The binder covers a largely hydrophobic surface of a UspA domain protein from Salisediminibacterium. Helices rich in leucine and valine form most of the site, joined by strand and loop residues and a few charged side chains.

Target sequence: MNIVPHYEDAILEVTVDGEFTDEEITRLEAHFKEMKAGHSQVKMLLVIDNIHVTLKGLIEDLKFDMKYWNDFDKIAVVSDKKSVEIVTRLSSVLPKLEMKHFTLSKVTDATSWLKE

Starting design, a helical minibinder of 85 residues: METKEERKERKEELADKALKILAKLEEVDESGDEELVEKIAEDLKELIEAGYVHIVFNILFGFSITGNKKTFKELAKFYKELIKQ

Co-folded model of the target and the binder:
Amino acid sequence: MNIVPHYEDAILEVTVDGEFTDEEITRLEAHFKEMKAGHSQVKMLLVIDNIHVTLKGLIEDLKFDMKYWNDFDKIAVVSDKKSVEIVTRLSSVLPKLEMKHFTLSKVTDATSWLKE
Amino acid sequence: METKEERKERKEELADKALKILAKLEEVDESGDEELVEKIAEDLKELIEAGYVHIVFNILFGFSITGNKKTFKELAKFYKELIKQ
Repeated sequence: MNIVPHYEDAILEVTVDGEFTDEEITRLEAHFKEMKAGHSQVKMLLVIDNIHVTLKGLIEDLKFDMKYWNDFDKIAVVSDKKSVEIVTRLSSVLPKLEMKHFTLSKVTDATSWLKE
Repeated sequence: METKEERKERKEELADKALKILAKLEEVDESGDEELVEKIAEDLKELIEAGYVHIVFNILFGFSITGNKKTFKELAKFYKELIKQ
């Protein structure tokens, strides 16, 4: 997992290509807390190419989600996976958070959407 | 005031609902069935109305990071373990 914070825009750029572990979620939380200290809401650019989820990683992710779900206003999910498209459509049921799906070739469009 | 037994029953009901939604998500991922997508949306809205918006976020975010059927199985395993707590 590669994490690049964009402090001016309150965007946390997260690239996942490989294992999704509890140690990587701990790193993600540290970056999120630093970003949150300077902003009321955080945006995420999540780029998923190839992912293998471990049970410990999933547990830590769900703890992170439960703790911070209200602190996100936009999440752009960049992936060529069909399952991501389905989830993005379903995210419209959420009252505060917007999620939008982009293909891997459209990452620039994803970044532009987050800044709107 | 909720008892320990009532809290355990509520957790089990919540975990069961989450597992059923995950099964539908896996099925629609394979089939592309639009009617099933709408049924999932209805299930998610029910959870939100019941005060479980954080669970809906967990399901959607957790599912959005998955890239294969093995990942769906790990997520389902997590919710089954949640019942045992």

All structures and binding outcomes here are computed; none is measured. Each variant is built on the current lead, initially the starting design, and compared with it. Edited residues always belong to the binder.

## Variant 1

Problem: Ile40 rests on target Leu90, and Phe78 on target Leu58, Ile59 and Leu62. What happens with tryptophan in place of Ile40 and tyrosine in place of Phe78?

Solution: The pair is predicted to be damaging and is dropped. The model cannot place this binder reliably, so contacts offer no explanation.

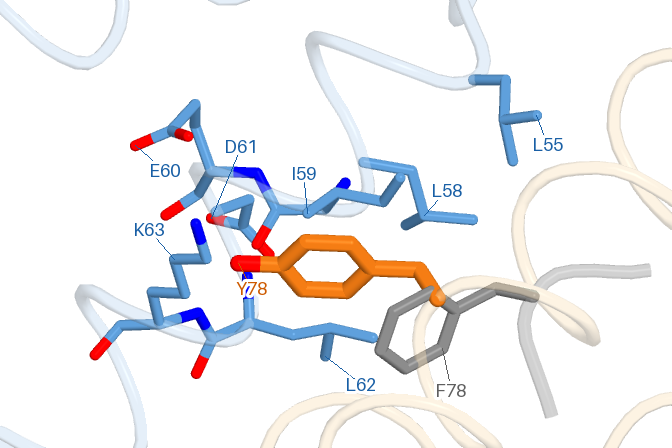
Tyrosine (orange) in place of Phe78 (gray), overlaid on the earlier pose near target Leu58, Ile59 and Leu62 (blue). These views use one predicted model apiece and draw its polar contacts as dashes; the description keeps to bonds found in a majority of the models.

## Variant 2

Problem: In a binder loop, Gly67 grazes target Lys81, while Asn68 has no steady partner. How do tyrosine in place of Gly67 and glutamine in place of Asn68 fare?

Solution: They bring a predicted loss, and the current lead stands. No dependable arrangement emerges, leaving the cause open.

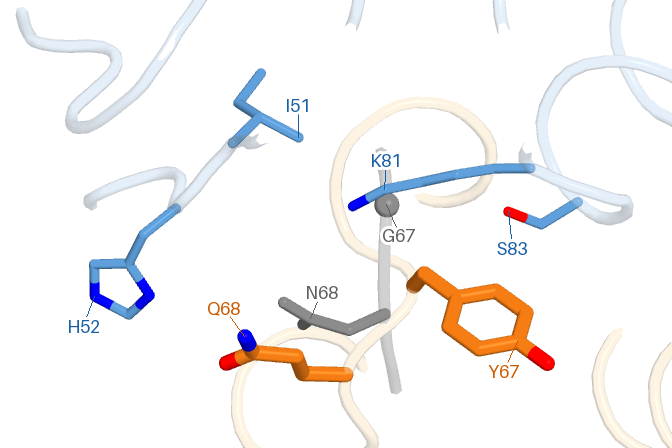
Tyrosine in place of Gly67 and glutamine in place of Asn68, near target His52 and Lys81.

## Variant 3

Problem: Phe61, in the binder's third helix, lies against target Leu46 and Asp61. What does tyrosine in place of Phe61 do?

Solution: The edit is predicted to be tolerated but is not adopted. Tyrosine keeps target Leu46 and meets Asp65 instead of Asp61, suggesting room for a hydroxyl without net benefit.

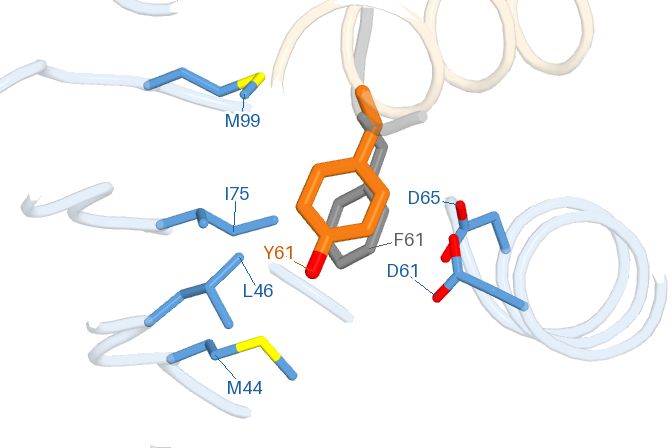
Tyrosine in place of Phe61, near target Leu46, Asp61 and Asp65.

## Variant 4

Problem: Val56 touches target Leu94, and Phe57 nestles among target Asp65, Trp69, Ile75, Leu94 and Leu97. What follows from isoleucine in place of Val56 and glycine in place of Phe57?

Solution: The modelled interface deteriorates, and neither edit is kept. Ile56 still meets target Leu94, but Gly57 only brushes it. Losing the aromatic ring is the likelier cause, and glycine may also loosen the third helix.

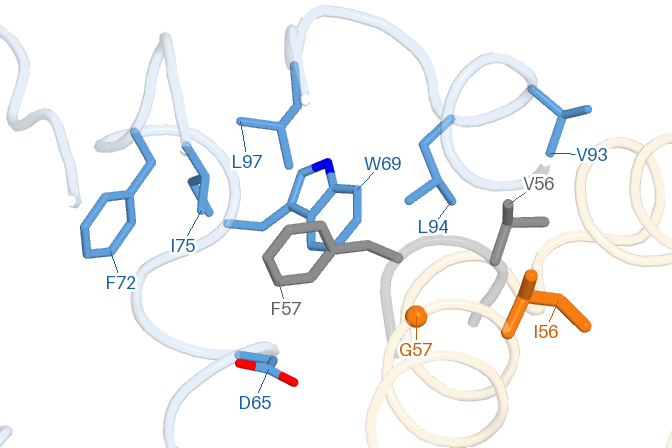
Isoleucine in place of Val56 and glycine in place of Phe57, near target Trp69 and Leu94.

## Variant 5

Problem: Along that helix, Val56 meets target Leu94 and Ser64 meets target Val87. What about isoleucine in place of Val56 with lysine in place of Ser64?

Solution: A large predicted loss rules this variant out, and its position on the target is uncertain. Lysine is the suspect, since a long, charged side chain would probably fit poorly against valine.

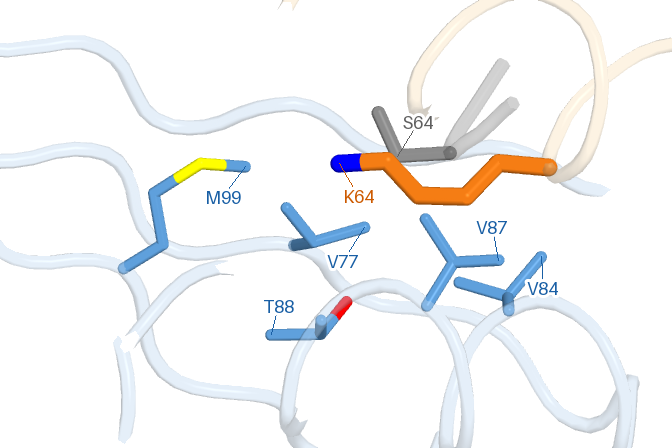
Lysine in place of Ser64, near target Val84 and Val87.

## Variant 6

Problem: Lys45, in the second helix, leans on target Val93. Does serine in place of Lys45 matter?

Solution: Predicted binding is about unchanged, so the current lead stays. Serine scarcely reaches target Val93, implying that this contact contributes little.

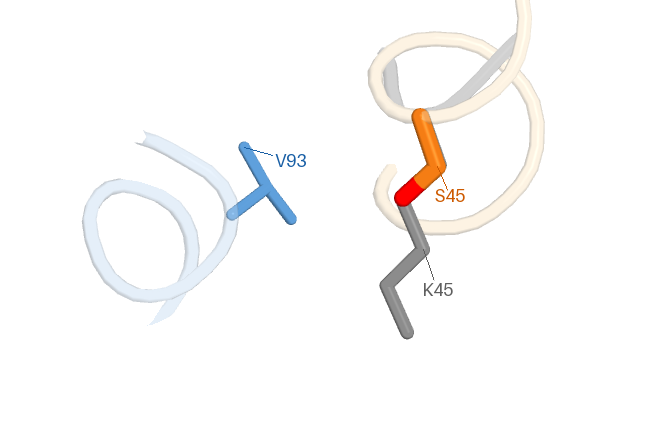
Serine in place of Lys45, beside target Val93.

## Variant 7

Problem: From three different helices, Val28, His54 and Leu75 touch target Ile86, Trp69 and Leu58, respectively. What comes of phenylalanine in place of Val28, alanine in place of His54 and phenylalanine in place of Leu75?

Solution: Together they are predicted to be advantageous, and this becomes the current lead. Phe28 keeps target Ile86, Ala54 meets target Met66 and Trp69, and Phe75 spreads across target Leu55, Leu58, Ile59 and Leu62. Binder Asn58 also gains a hydrogen bond to target Asp61. Broader hydrophobic packing plausibly helps, though no single edit can be credited.

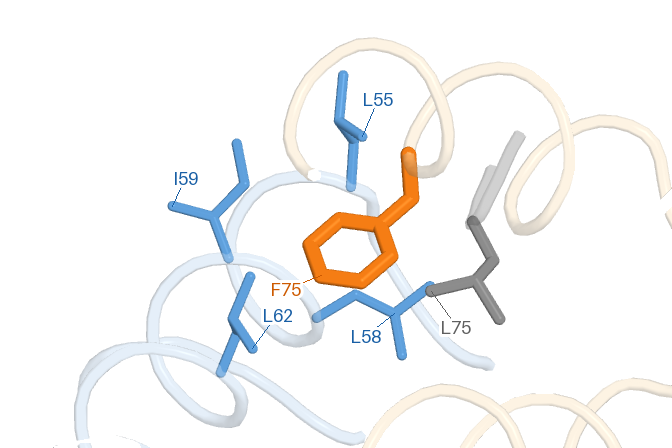
Phenylalanine in place of Leu75, near target Leu55, Leu58, Ile59 and Leu62.

## Variant 8

Problem: Ser64 now sits against target Val84 and Val87, with a backbone hydrogen bond to target Ser83. How does alanine in place of Ser64 compare?

Solution: It is expected to enhance affinity and joins the current lead. Alanine preserves those contacts, while binder Leu60 gains target Val87 and binder Ile65 gains target Phe20. Alanine favors helices and probably avoids the cost of burying a hydroxyl between valines.

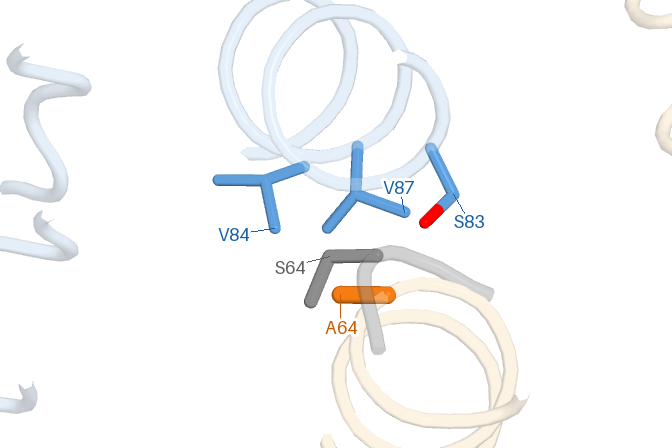
Alanine in place of Ser64, near target Ser83, Val84 and Val87.

## Variant 9

Problem: Leu44 covers target Leu90 and Val93, Phe57 fills the pocket by target Trp69, and Phe72 skims target Leu58. What results from tyrosine in place of Leu44, methionine in place of Phe57 and serine in place of Phe72?

Solution: By the model, this variant is far less likely to bind, and it is discarded. Without a trustworthy complex, disrupted packing cannot be distinguished from a disturbed binder fold.

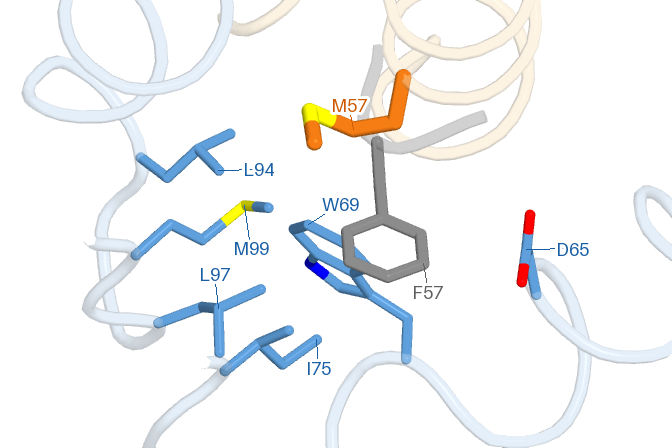
Methionine in place of Phe57, near target Trp69, Ile75 and Leu94.

## Variant 10

Problem: Ala54 adjoins target Met66 and Trp69, and Phe63 lies over target Ser83, Ile86 and Val87. How do leucine in place of Ala54 and glutamine in place of Phe63 fare?

Solution: They are predicted to be severely damaging and are rejected. No clear binding mode appears, so crowding at 54 and lost hydrophobic cover at 63 remain guesses.

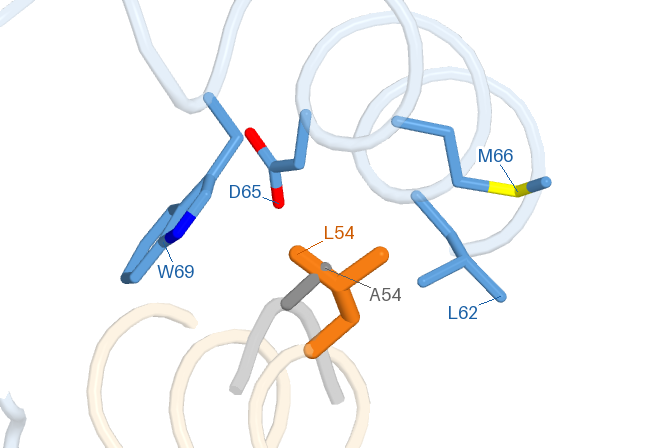
Leucine in place of Ala54, near target Met66 and Trp69.

## Variant 11

Problem: Val53 touches target Trp69 and Pro95, while Asn58 hydrogen-bonds to target Asp61 and Asp65. What do proline in place of Val53 and serine in place of Asn58 change?

Solution: The pair is predicted to be tolerated, without displacing the current lead. Pro53 retains target Trp69, and Ser58 loses the hydrogen bonds. New packing elsewhere, including binder Tyr79 on target Leu62, may compensate.

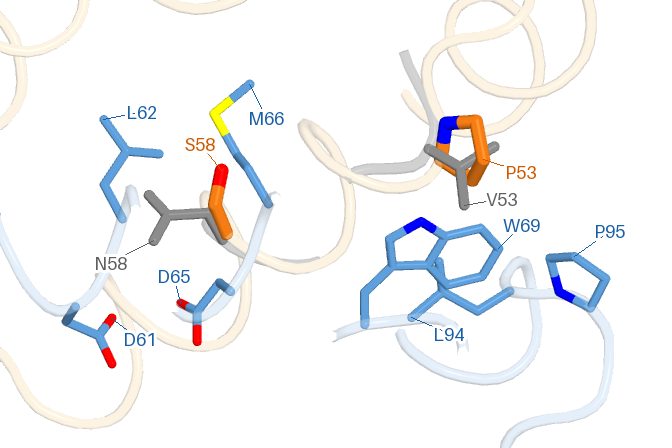
Proline in place of Val53 and serine in place of Asn58, near target Asp61, Asp65 and Trp69.

## Variant 12

Problem: Ile40 meets target Leu90, and Phe63 meets target Ser83, Ile86 and Val87. What happens with tyrosine in place of Ile40 and leucine in place of Phe63?

Solution: The modelled interface deteriorates sharply, so both are dropped. Tyr40 finds no lasting partner, Leu63 hardly reaches target Val87, and binder Glu34 loses its salt bridge to target Arg89. Either edit could loosen the fit along this target helix.

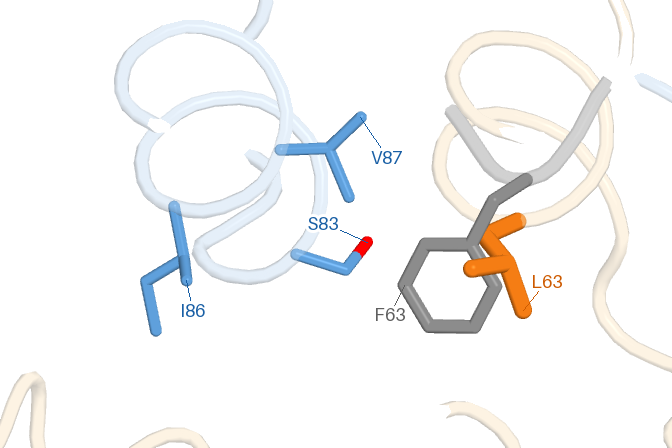
Leucine in place of Phe63, near target Ser83, Ile86 and Val87.

## Variant 13

Problem: Glu34 pairs with target Arg89, and Phe61 contacts target Phe20, Leu46 and Asp61. What about leucine in place of Glu34 and tryptophan in place of Phe61?

Solution: The combination is expected to reduce affinity and is set aside. Trp61 reaches target Leu46, Ile48, Val77 and Met99, but the salt bridge disappears, as does the hydrogen bond from binder Asn58 to target Asp65. These polar losses may outweigh the new packing.

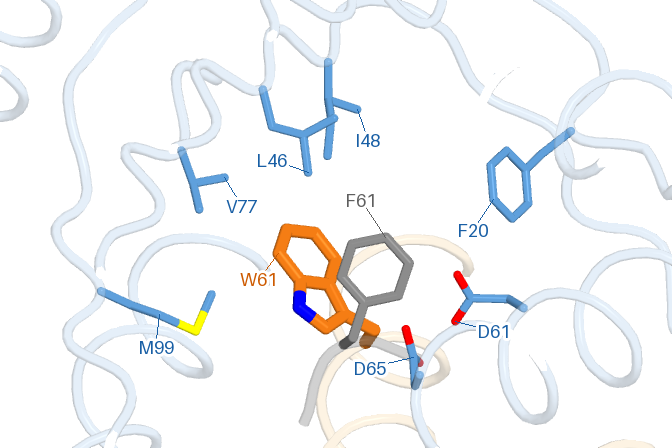
Tryptophan in place of Phe61, near target Leu46, Ile48, Val77 and Met99.

## Variant 14

Problem: Phe61 sits by target Phe20, Leu46 and Asp61, and Gly67 lightly touches target Lys81. What follows from lysine in place of Phe61 and aspartate in place of Gly67?

Solution: A large predicted gain makes this the current lead. Lys61 forms salt bridges with target Asp61 and Asp65. Asp67 rests against target Ile51 and His52, hydrogen-bonding to that histidine and to the backbone of target Val53. Charge pairing and loop anchoring may both help, but their shares are unknown.

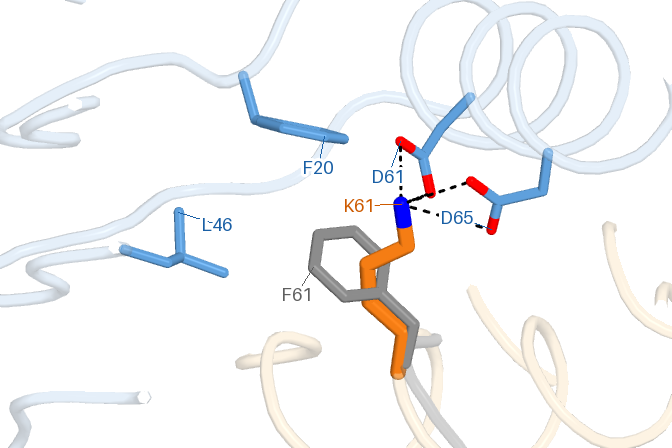
Lysine in place of Phe61, near target Asp61 and Asp65.

## Variant 15

Problem: Ala41 just reaches target Leu90 and Val93, and Phe78, in the fourth helix, touches target Ile59. How do leucine in place of Ala41 and tyrosine in place of Phe78 compare?

Solution: The predicted effect is neutral, and neither is retained. Leu41 takes up target Leu90 as binder Leu44 releases it, apparently an even trade. Tyr78 keeps target Ile59, hinting that tryptophan is the trouble in variant 1.

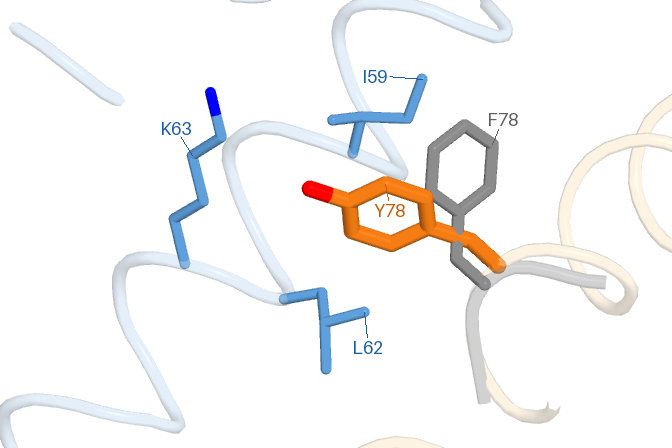
Tyrosine in place of Phe78, near target Ile59 and Leu62.

## Variant 16

Problem: Phe28 touches target Ile86, Ile48 spans target Val93, Leu94 and Pro95, and Tyr79 meets target Leu62. What comes of leucine in place of Phe28, valine in place of Ile48 and tryptophan in place of Tyr79?

Solution: The set is predicted to be tolerated, leaving the current lead in place. Leu28 and Trp79 keep the same partners, while Val48 makes only glancing contact. These positions seem to accept some variation in hydrophobic size.

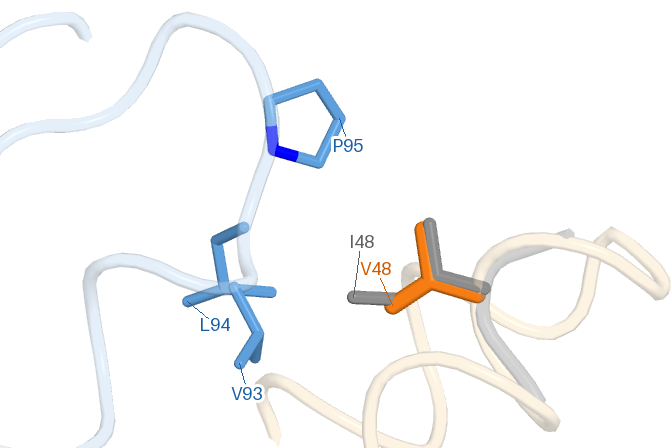
Valine in place of Ile48, near target Val93, Leu94 and Pro95.

## The final design and the target's preferences

The best design overall is variant 14, which also carries the edits of variants 7 and 8. By the model, it is far more likely to bind than the starting design.

Final sequence: METKEERKERKEELADKALKILAKLEEFDESGDEELVEKIAEDLKELIEAGYVAIVFNILKGFAITDNKKTFKEFAKFYKELIKQ

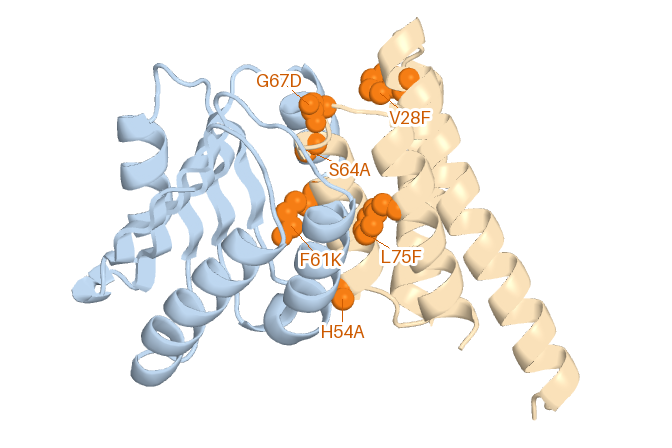
The final complex, with the target pale blue, the binder pale orange and side chains that differ from the start as orange spheres.

The predictions favor a hydrophobic face centered on the binder's third helix: Phe57 between target Trp69 and Leu94, Leu60 and Phe63 over target Val87, and a small, nonpolar Ala64 beside target Val84. Binder Ile40 and Leu44 cover target Leu90 on one flank, and binder Phe75 covers target Leu58, Ile59 and Leu62 on the other.

They also favor matched polar partners: binder Lys61 for target Asp61 and Asp65, binder Asp67 for the target's His52 loop, and binder Glu34 for target Arg89.

In the binder, they disfavor removing the ring at 57 or 63, large aromatics at 40 and lysine at 64, though each warning rests on variants with several edits.